The target is a MarR family transcriptional regulator from a Caulobacteraceae bacterium.

Target sequence: MERGNKEREDIMTKQKAIALSILETLTESKTGGMPAGHMFAALMSFCGHMEFNSILSALERGGLVQVSNHYVTPTDKARALFVKEAAQ

Starting nanobody, numbered sequentially: EVQLVESGGGQVETGGSLRLSCQASGSNFRRYTIAWFRQRPGKEREFVATITGRLGITTYGSSVKGRFTISRDNAKSTVYLQMNSLKPEDTAVYYCYAFYAASHSWGQGTQVTVSS

Predicted structure:
């Protein structure tokens, strides 16, 4: 029981890190998005394809990304979360 | 195309501390999310900690939360893992991993051995 809870917490923590990294990548893209497969290639050491798609689905349900024809774009809500670090 | 070199591993007694460094070379270090993984003897690589590039948001595995602290120094292109209250089960090869967009890289690993 206790071991199952720790594993679940570790999975959720990892998924949060992946989601944040996806959003950081998308909000810095010059083309306004990128193919989902390109993001997965960078993340496949962390998670399987089903877990990656689940994370994208959660981001889309949260209004943070839009997914169309395997292309992922950030929404204005996502951009608002990431204030420019270098306003300079 | 980032290249990573870990250092700071070694042998320490239970209850001791070590600080690992992950030095990056290449462009765009500040954009990379850096993670530490470890591989204990006979086990698969497991997640330890991450720090995101832009916001510096940290996350930790449950077995290390409260004992390990990840931090970054963008001026030195370096990420640190401060490991306190070390236990024998923390014995592992520790790897840093960097990713941003489609780019990713692993370091070569550094051995940490915690003796009783």
């Amino acid at each position: 029981m206790e071991r199952g809870n720790k594993e679940r917490e570790d999975i959720m923590t990892k998924q949060k890190a992946i989601a944040l990294s996806i959003l950081e990548t998308l909000t810095e893209s010059k083309t306004g998005g990128m193919p989902a497969g390109h993001m997965f290639a960078a993340l496949m050491s962390f998670c399987g394809h089903m877990e990656f798609n689940s994370i994208l689905s959660a981001l889309e349900r949260g209004g943070l990304v839009q997914v169309s024809n395997h292309y992922v774009t950030p929404t204005d809500k996502a951009r608002a979360l990431f204030v420019k670090e270098a306003a300079q | 195309e980032v290249q990573l070199v870990e250092s700071g591993g070694g042998q320490v007694e239970t209850g001791g501390s070590l600080r690992l460094s992950c030095q990056a070379s290449g462009s765009n270090f500040r954009r990379y999310t850096i993670a530490w993984f470890r591989q204990r003897p006979g086990k698969e690589r497991e997640f330890v900690a991450t720090i995101t590039g832009r916001l510096g948001i940290t996350t930790y595995g449950s077995s290390v939360k409260g004992r390990f602290t990840i931090s970054r120094d963008n001026a030195k292109s370096t990420v640190y893992l401060q490991m306190n209250s070390l236990k024998p089960e923390d014995t592992a090869v520790y790897y840093c991993y960097a990713f941003y967009a489609a780019s990713h890289s692993w370091g070569q690993g550094t051995q940490v051995t915690v003796s009783s």

All structures and binding effects are predicted rather than measured, and they may be mistaken.

## Round 1: Y100D

The template, the best design so far, is initially the starting nanobody. Y100D replaces a CDR3 tyrosine that grazes target T25 and E28. Our model suggests little effect on recognition, so the template stays. D100 only brushes target T25 and A42, while binder A101 gains contact with target M34 and binder R54 loses packing against target E28.

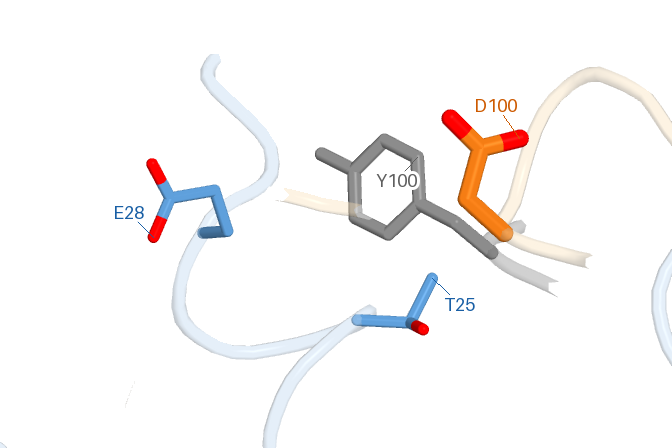
Y100D near target T25 and E28, with the old side chain gray, the new one orange and target residues blue. These views use one predicted model apiece and draw its polar contacts as dashes; the text counts only contacts that most of the models share.

## Round 2: Y100F

Y100F removes the hydroxyl from the same loosely engaged tyrosine. The change seems not to matter for predicted binding and is dropped. F100 rests more firmly against target T25, apparently without adding much.

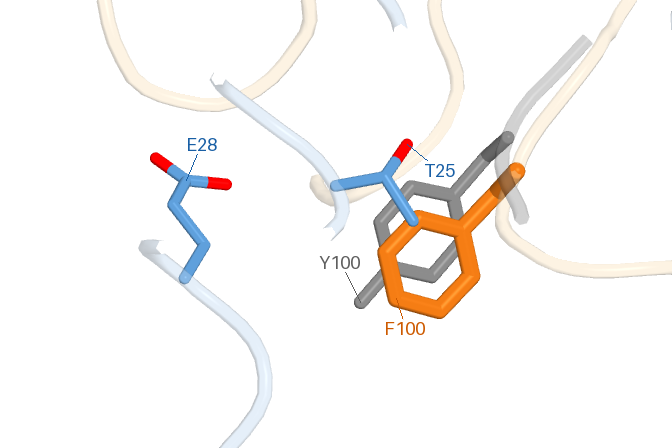
Y100F near target T25 and E28.

## Round 3: R54N/I57Y/F99Q

In CDR2, R54 hydrogen-bonds to target E24, T27 and F82 and forms a salt bridge with E28, while I57 touches target L20. In CDR3, F99 lies against target S21, L43 and F46. R54N/I57Y/F99Q shows reduced predicted binding and is discarded. The variant cannot be placed reliably. Losing arginine's reach and charge, or F99's hydrophobic ring, could be responsible, but no change is isolated.

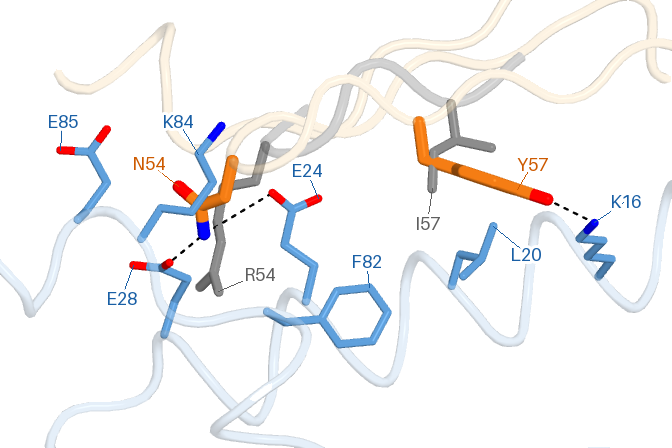
R54N and I57Y with target K16, L20, E24, E28, F82 and E85.

## Round 4: R31K/S103T/H104Y

R31 in CDR1 forms a salt bridge with target E28, and CDR3 residues S103 and H104 meet target A42, the serine only faintly. R31K/S103T/H104Y ties with the template in predicted binding and is not kept. K31 contacts E28 without the salt bridge, T103 remains peripheral, and Y104 covers target A41 and A42. These differences may be minor or may cancel.

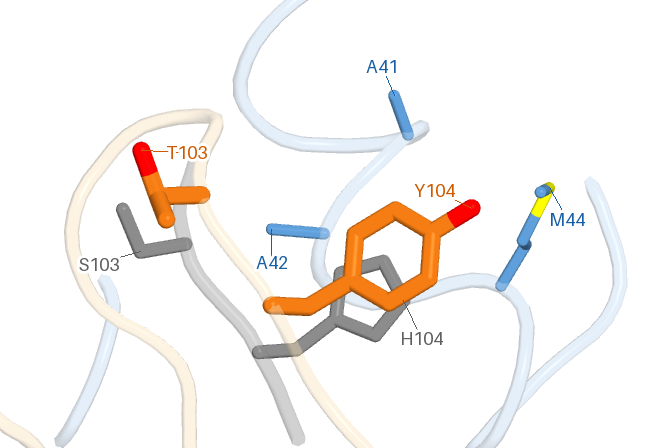
H104Y and S103T near target A41, A42 and M44.

## Round 5: R54F/F99R/Y100L

R54F/F99R/Y100L alters the arginine bonded around target E24, the ring against target L43 and F46, and the tyrosine near target T25. Interaction is predicted to be disfavoured, and the template stands. No dependable pose emerges. Phenylalanine cannot make R54's side-chain bonds, and R99 would bring charge to a hydrophobic patch; either could contribute.

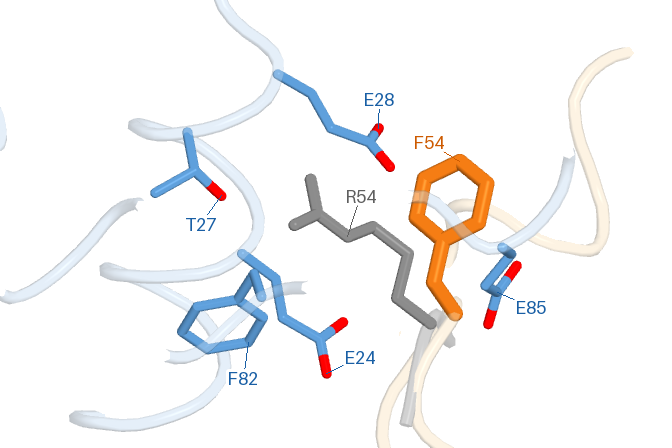
R54F, laid onto the template's pose, with target E24, T27, E28, F82 and E85.

## Round 6: Y97F

Y97F affects a CDR3 tyrosine that hydrogen-bonds to the backbone of target A42 and touches S45 and F46. Our model suggests essentially unchanged recognition, and Y97 stays. F97 retains only the F46 contact, while binder L55 and A101 pick up target E85 and M34, respectively. The hydroxyl appears dispensable, or its loss is offset.

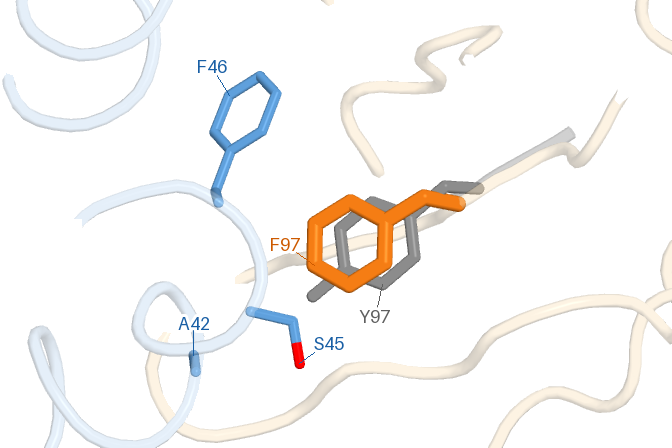
Y97F with target A42, S45 and F46.

## Round 7: R30Y/R54L/Y97K

R30 in CDR1 skims target E85, R54 bonds around target E24, and Y97 meets target A42, S45 and F46. R30Y/R54L/Y97K seems to hurt predicted binding and is set aside. Its pose is uncertain. Every variant lacking R54 has now lost ground, suggesting that this arginine matters, although each also replaces an aromatic residue facing target F46.

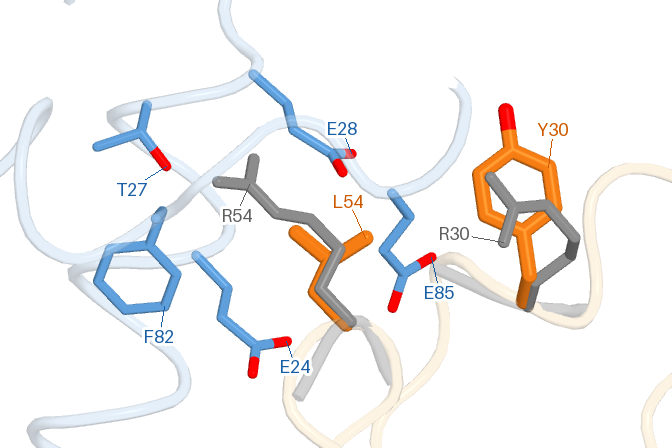
R54L and R30Y, laid onto the template's pose, with target E24, T27, E28, F82 and E85.

## Round 8: I57Y/A101G/H104F

I57 touches target L20, A101 in CDR3 lightly meets target T25, M34, H38 and A42, and H104 lies against A42. I57Y/A101G/H104F shows improved predicted binding and becomes the template. Y57 spans target K16 and L20 and hydrogen-bonds to K16, the G101 backbone bonds to T25, and F104 covers A41 and A42. The rings probably bury more helix surface, though this round cannot divide the credit.

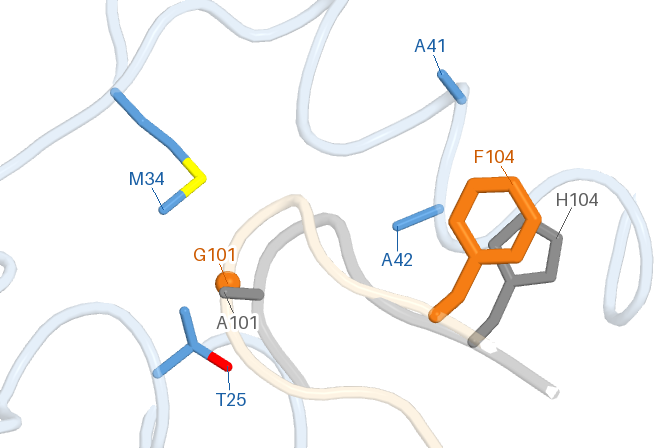
A101G and H104F with target T25, M34, A41 and A42.

## Round 9: G53A

G53A adds a methyl group to a CDR2 residue whose backbone hydrogen-bonds to target E24. The predicted advantage goes to the variant, which is carried forward. The E24 bond persists, and binder T59 gains a hydrogen bond to target T13. Alanine may steady the loop by restricting its backbone.

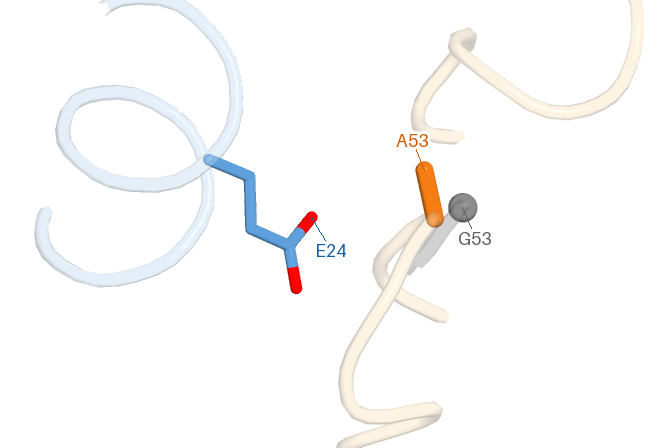
G53A beside target E24.

## Round 10: G101A

G101A restores the original alanine where glycine's backbone bonds to target T25. Interaction is predicted to be disfavoured, so G101 stays. The T25 bond survives, but binder F104 loses contact with target A41. Glycine's small size or flexibility may let CDR3 settle better against the target.

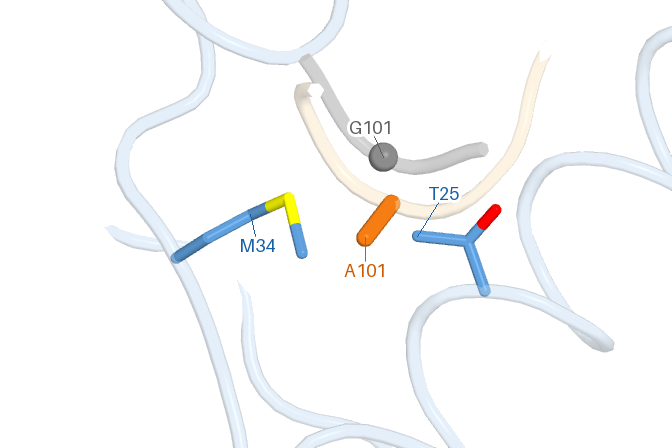
G101A near target T25 and M34.

## Round 11: Y57D

Y57D replaces the ring that lies across target K16, A17 and L20 in the current template. Our model suggests that it greatly hinders recognition, and it is rejected. No reliable pose is found. Although aspartate might pair with K16, it probably leaves a short, charged group facing mostly nonpolar surface.

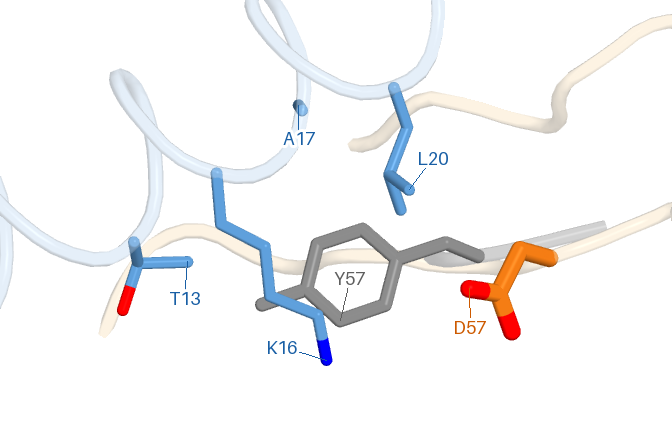
Y57D with target T13, K16, A17 and L20.

## Round 12: Y57S

Y57S puts a small, neutral residue over the same patch of target K16, A17 and L20. It seems to hurt predicted binding, and Y57 remains. S57 hardly reaches L20, binder F47 loses target K14, and the bond from binder T59 to target T13 disappears. Together with round 11, this suggests that hydrophobic bulk matters here and that negative charge adds a penalty.

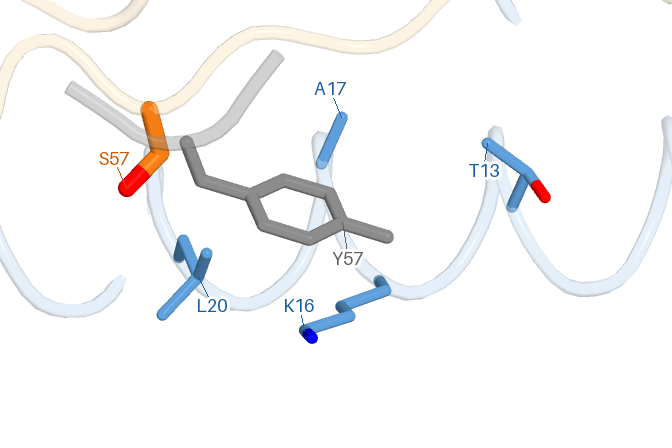
Y57S with target T13, K16, A17 and L20.

## Round 13: G56R/F99Y/Y100R

G56 in CDR2 has no lasting target contact, F99 meets target S21, A42, L43 and F46, and Y100 now rests against target E28. G56R/F99Y/Y100R shows improved predicted binding and is adopted. R100 forms a salt bridge with E28, while R56 remains unengaged. Y99 keeps its predecessor's contacts except F46, and binder F104 loses target A41. The charge pair is a plausible source of the gain, since aspartate and phenylalanine at 100 made little difference, but it is not tested alone.

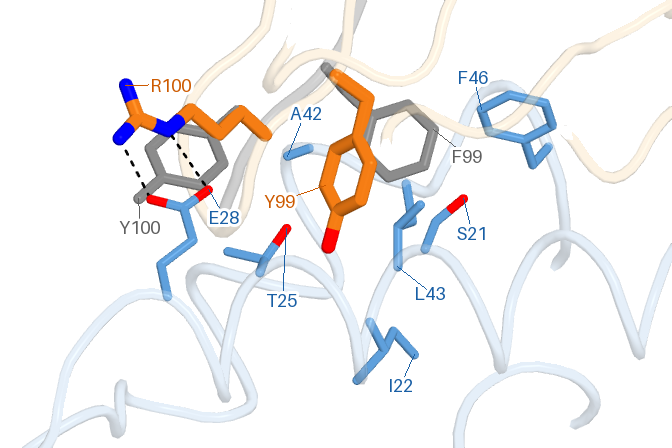
F99Y and Y100R with target S21, T25, E28, A42, L43 and F46.

## Round 14: R56S/Y99F/F104G

R56 has no steady partner, Y99 touches target S21, A42 and L43, and F104 covers A42. Against R56S/Y99F/F104G, the template holds a large predicted advantage and is retained. S56 is likewise unengaged and F99 keeps the same contacts, but G104 scarcely reaches A42. Binder L55 loses target L20, while the backbone of binder S62 gains a bond to target D10. Removing the ring at 104 is the likeliest cause, though the other changes may contribute.

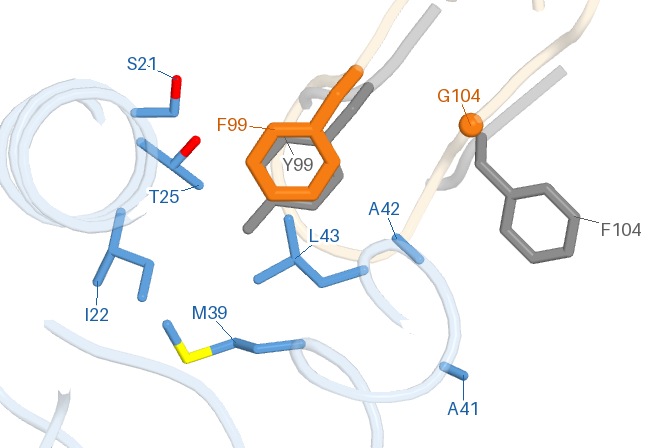
Y99F and F104G with target S21, T25, A41, A42 and L43.

## Round 15: T33S

T33S removes a methyl group from a CDR1 threonine that presses against target S21 and hydrogen-bonds to it. Interaction is predicted to be favoured, and the variant becomes the template. S33 only grazes target S21 and E24, so its own contacts do not explain the gain. The smaller residue may let CDR3 shift: binder Y99 trades target A42 for F46, and binder F104 regains target A41.

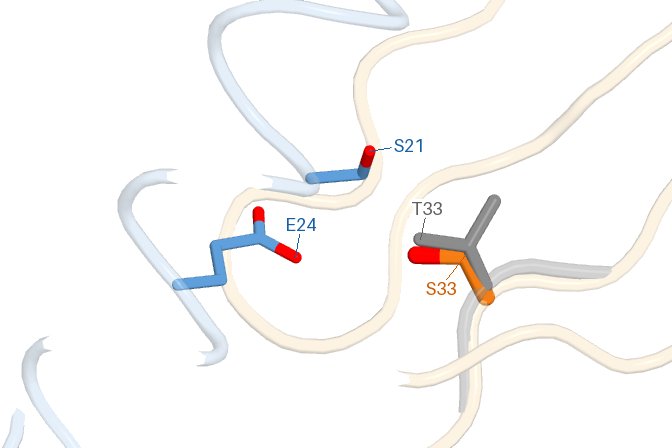
T33S near target S21 and E24.

## Round 16: R31Y/T59F/F104L

R31 touches target E28, T59 in CDR2 hydrogen-bonds to target T13, and F104 covers target A41 and A42. Our model suggests that R31Y/T59F/F104L strongly hinders recognition, so the template stays. Y31 makes only slight contact with E28, and L104 misses A41. F59 gives up the hydrogen bond and spreads over target T13, K16, A17 and L20, while binder Y57 loses K16 and binder L55 loses L20. The new ring may crowd its neighbours, but no single change can be blamed.

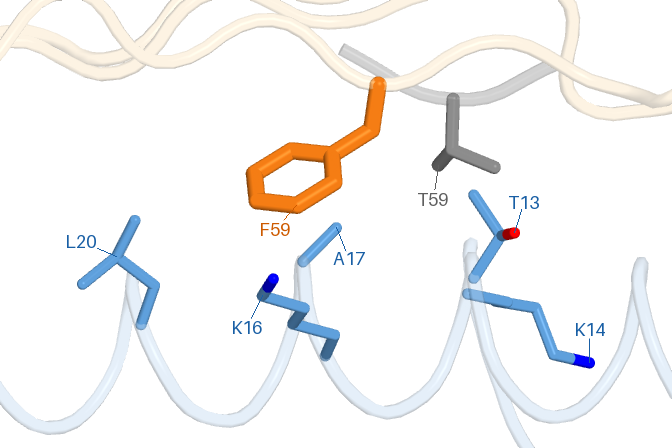
T59F with target T13, K14, K16, A17 and L20.

## The final design and the target's preferences

The best design is the round 15 variant, T33S/G53A/G56R/I57Y/F99Y/Y100R/A101G/H104F. It has a confidently modelled interface and is predicted to bind far better than the starting nanobody.

Final sequence: EVQLVESGGGQVETGGSLRLSCQASGSNFRRYSIAWFRQRPGKEREFVATITARLRYTTYGSSVKGRFTISRDNAKSTVYLQMNSLKPEDTAVYYCYAYRGASFSWGQGTQVTVSS

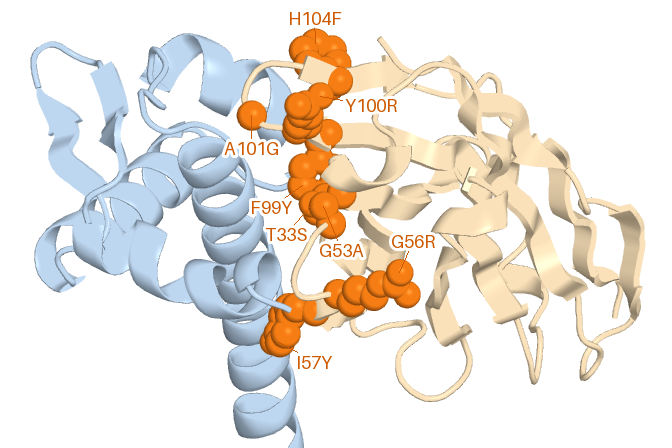
The final complex, with the target pale blue, the binder pale orange and side chains that differ from the start as orange spheres.

The predictions favour a binder that combines polar anchors with aromatic cover of the target's helices. Target E24 takes hydrogen bonds from binder T52 and the backbone of residues 53 to 55. Positive charge suits the nearby acids: in the final model, binder R54 pairs with target E85 and binder R100 with target E28, although neither arginine is tested alone.

Target K16, A17 and L20 favour a large ring such as binder Y57. The patch around target L43 and F46 suits aromatic residues at binder 97 and 99, and target A41 and A42 appear to suit one at 104. Small residues are favoured at the remaining tuned positions: serine over threonine at 33, alanine over glycine at 53, and glycine over alanine at 101.

The clearest choices to avoid are aspartate or serine at binder 57. Combined changes also argue, less directly, against replacing R54, putting nonaromatic residues at 97, 99 or 104, and placing a bulky ring at 59 beside Y57.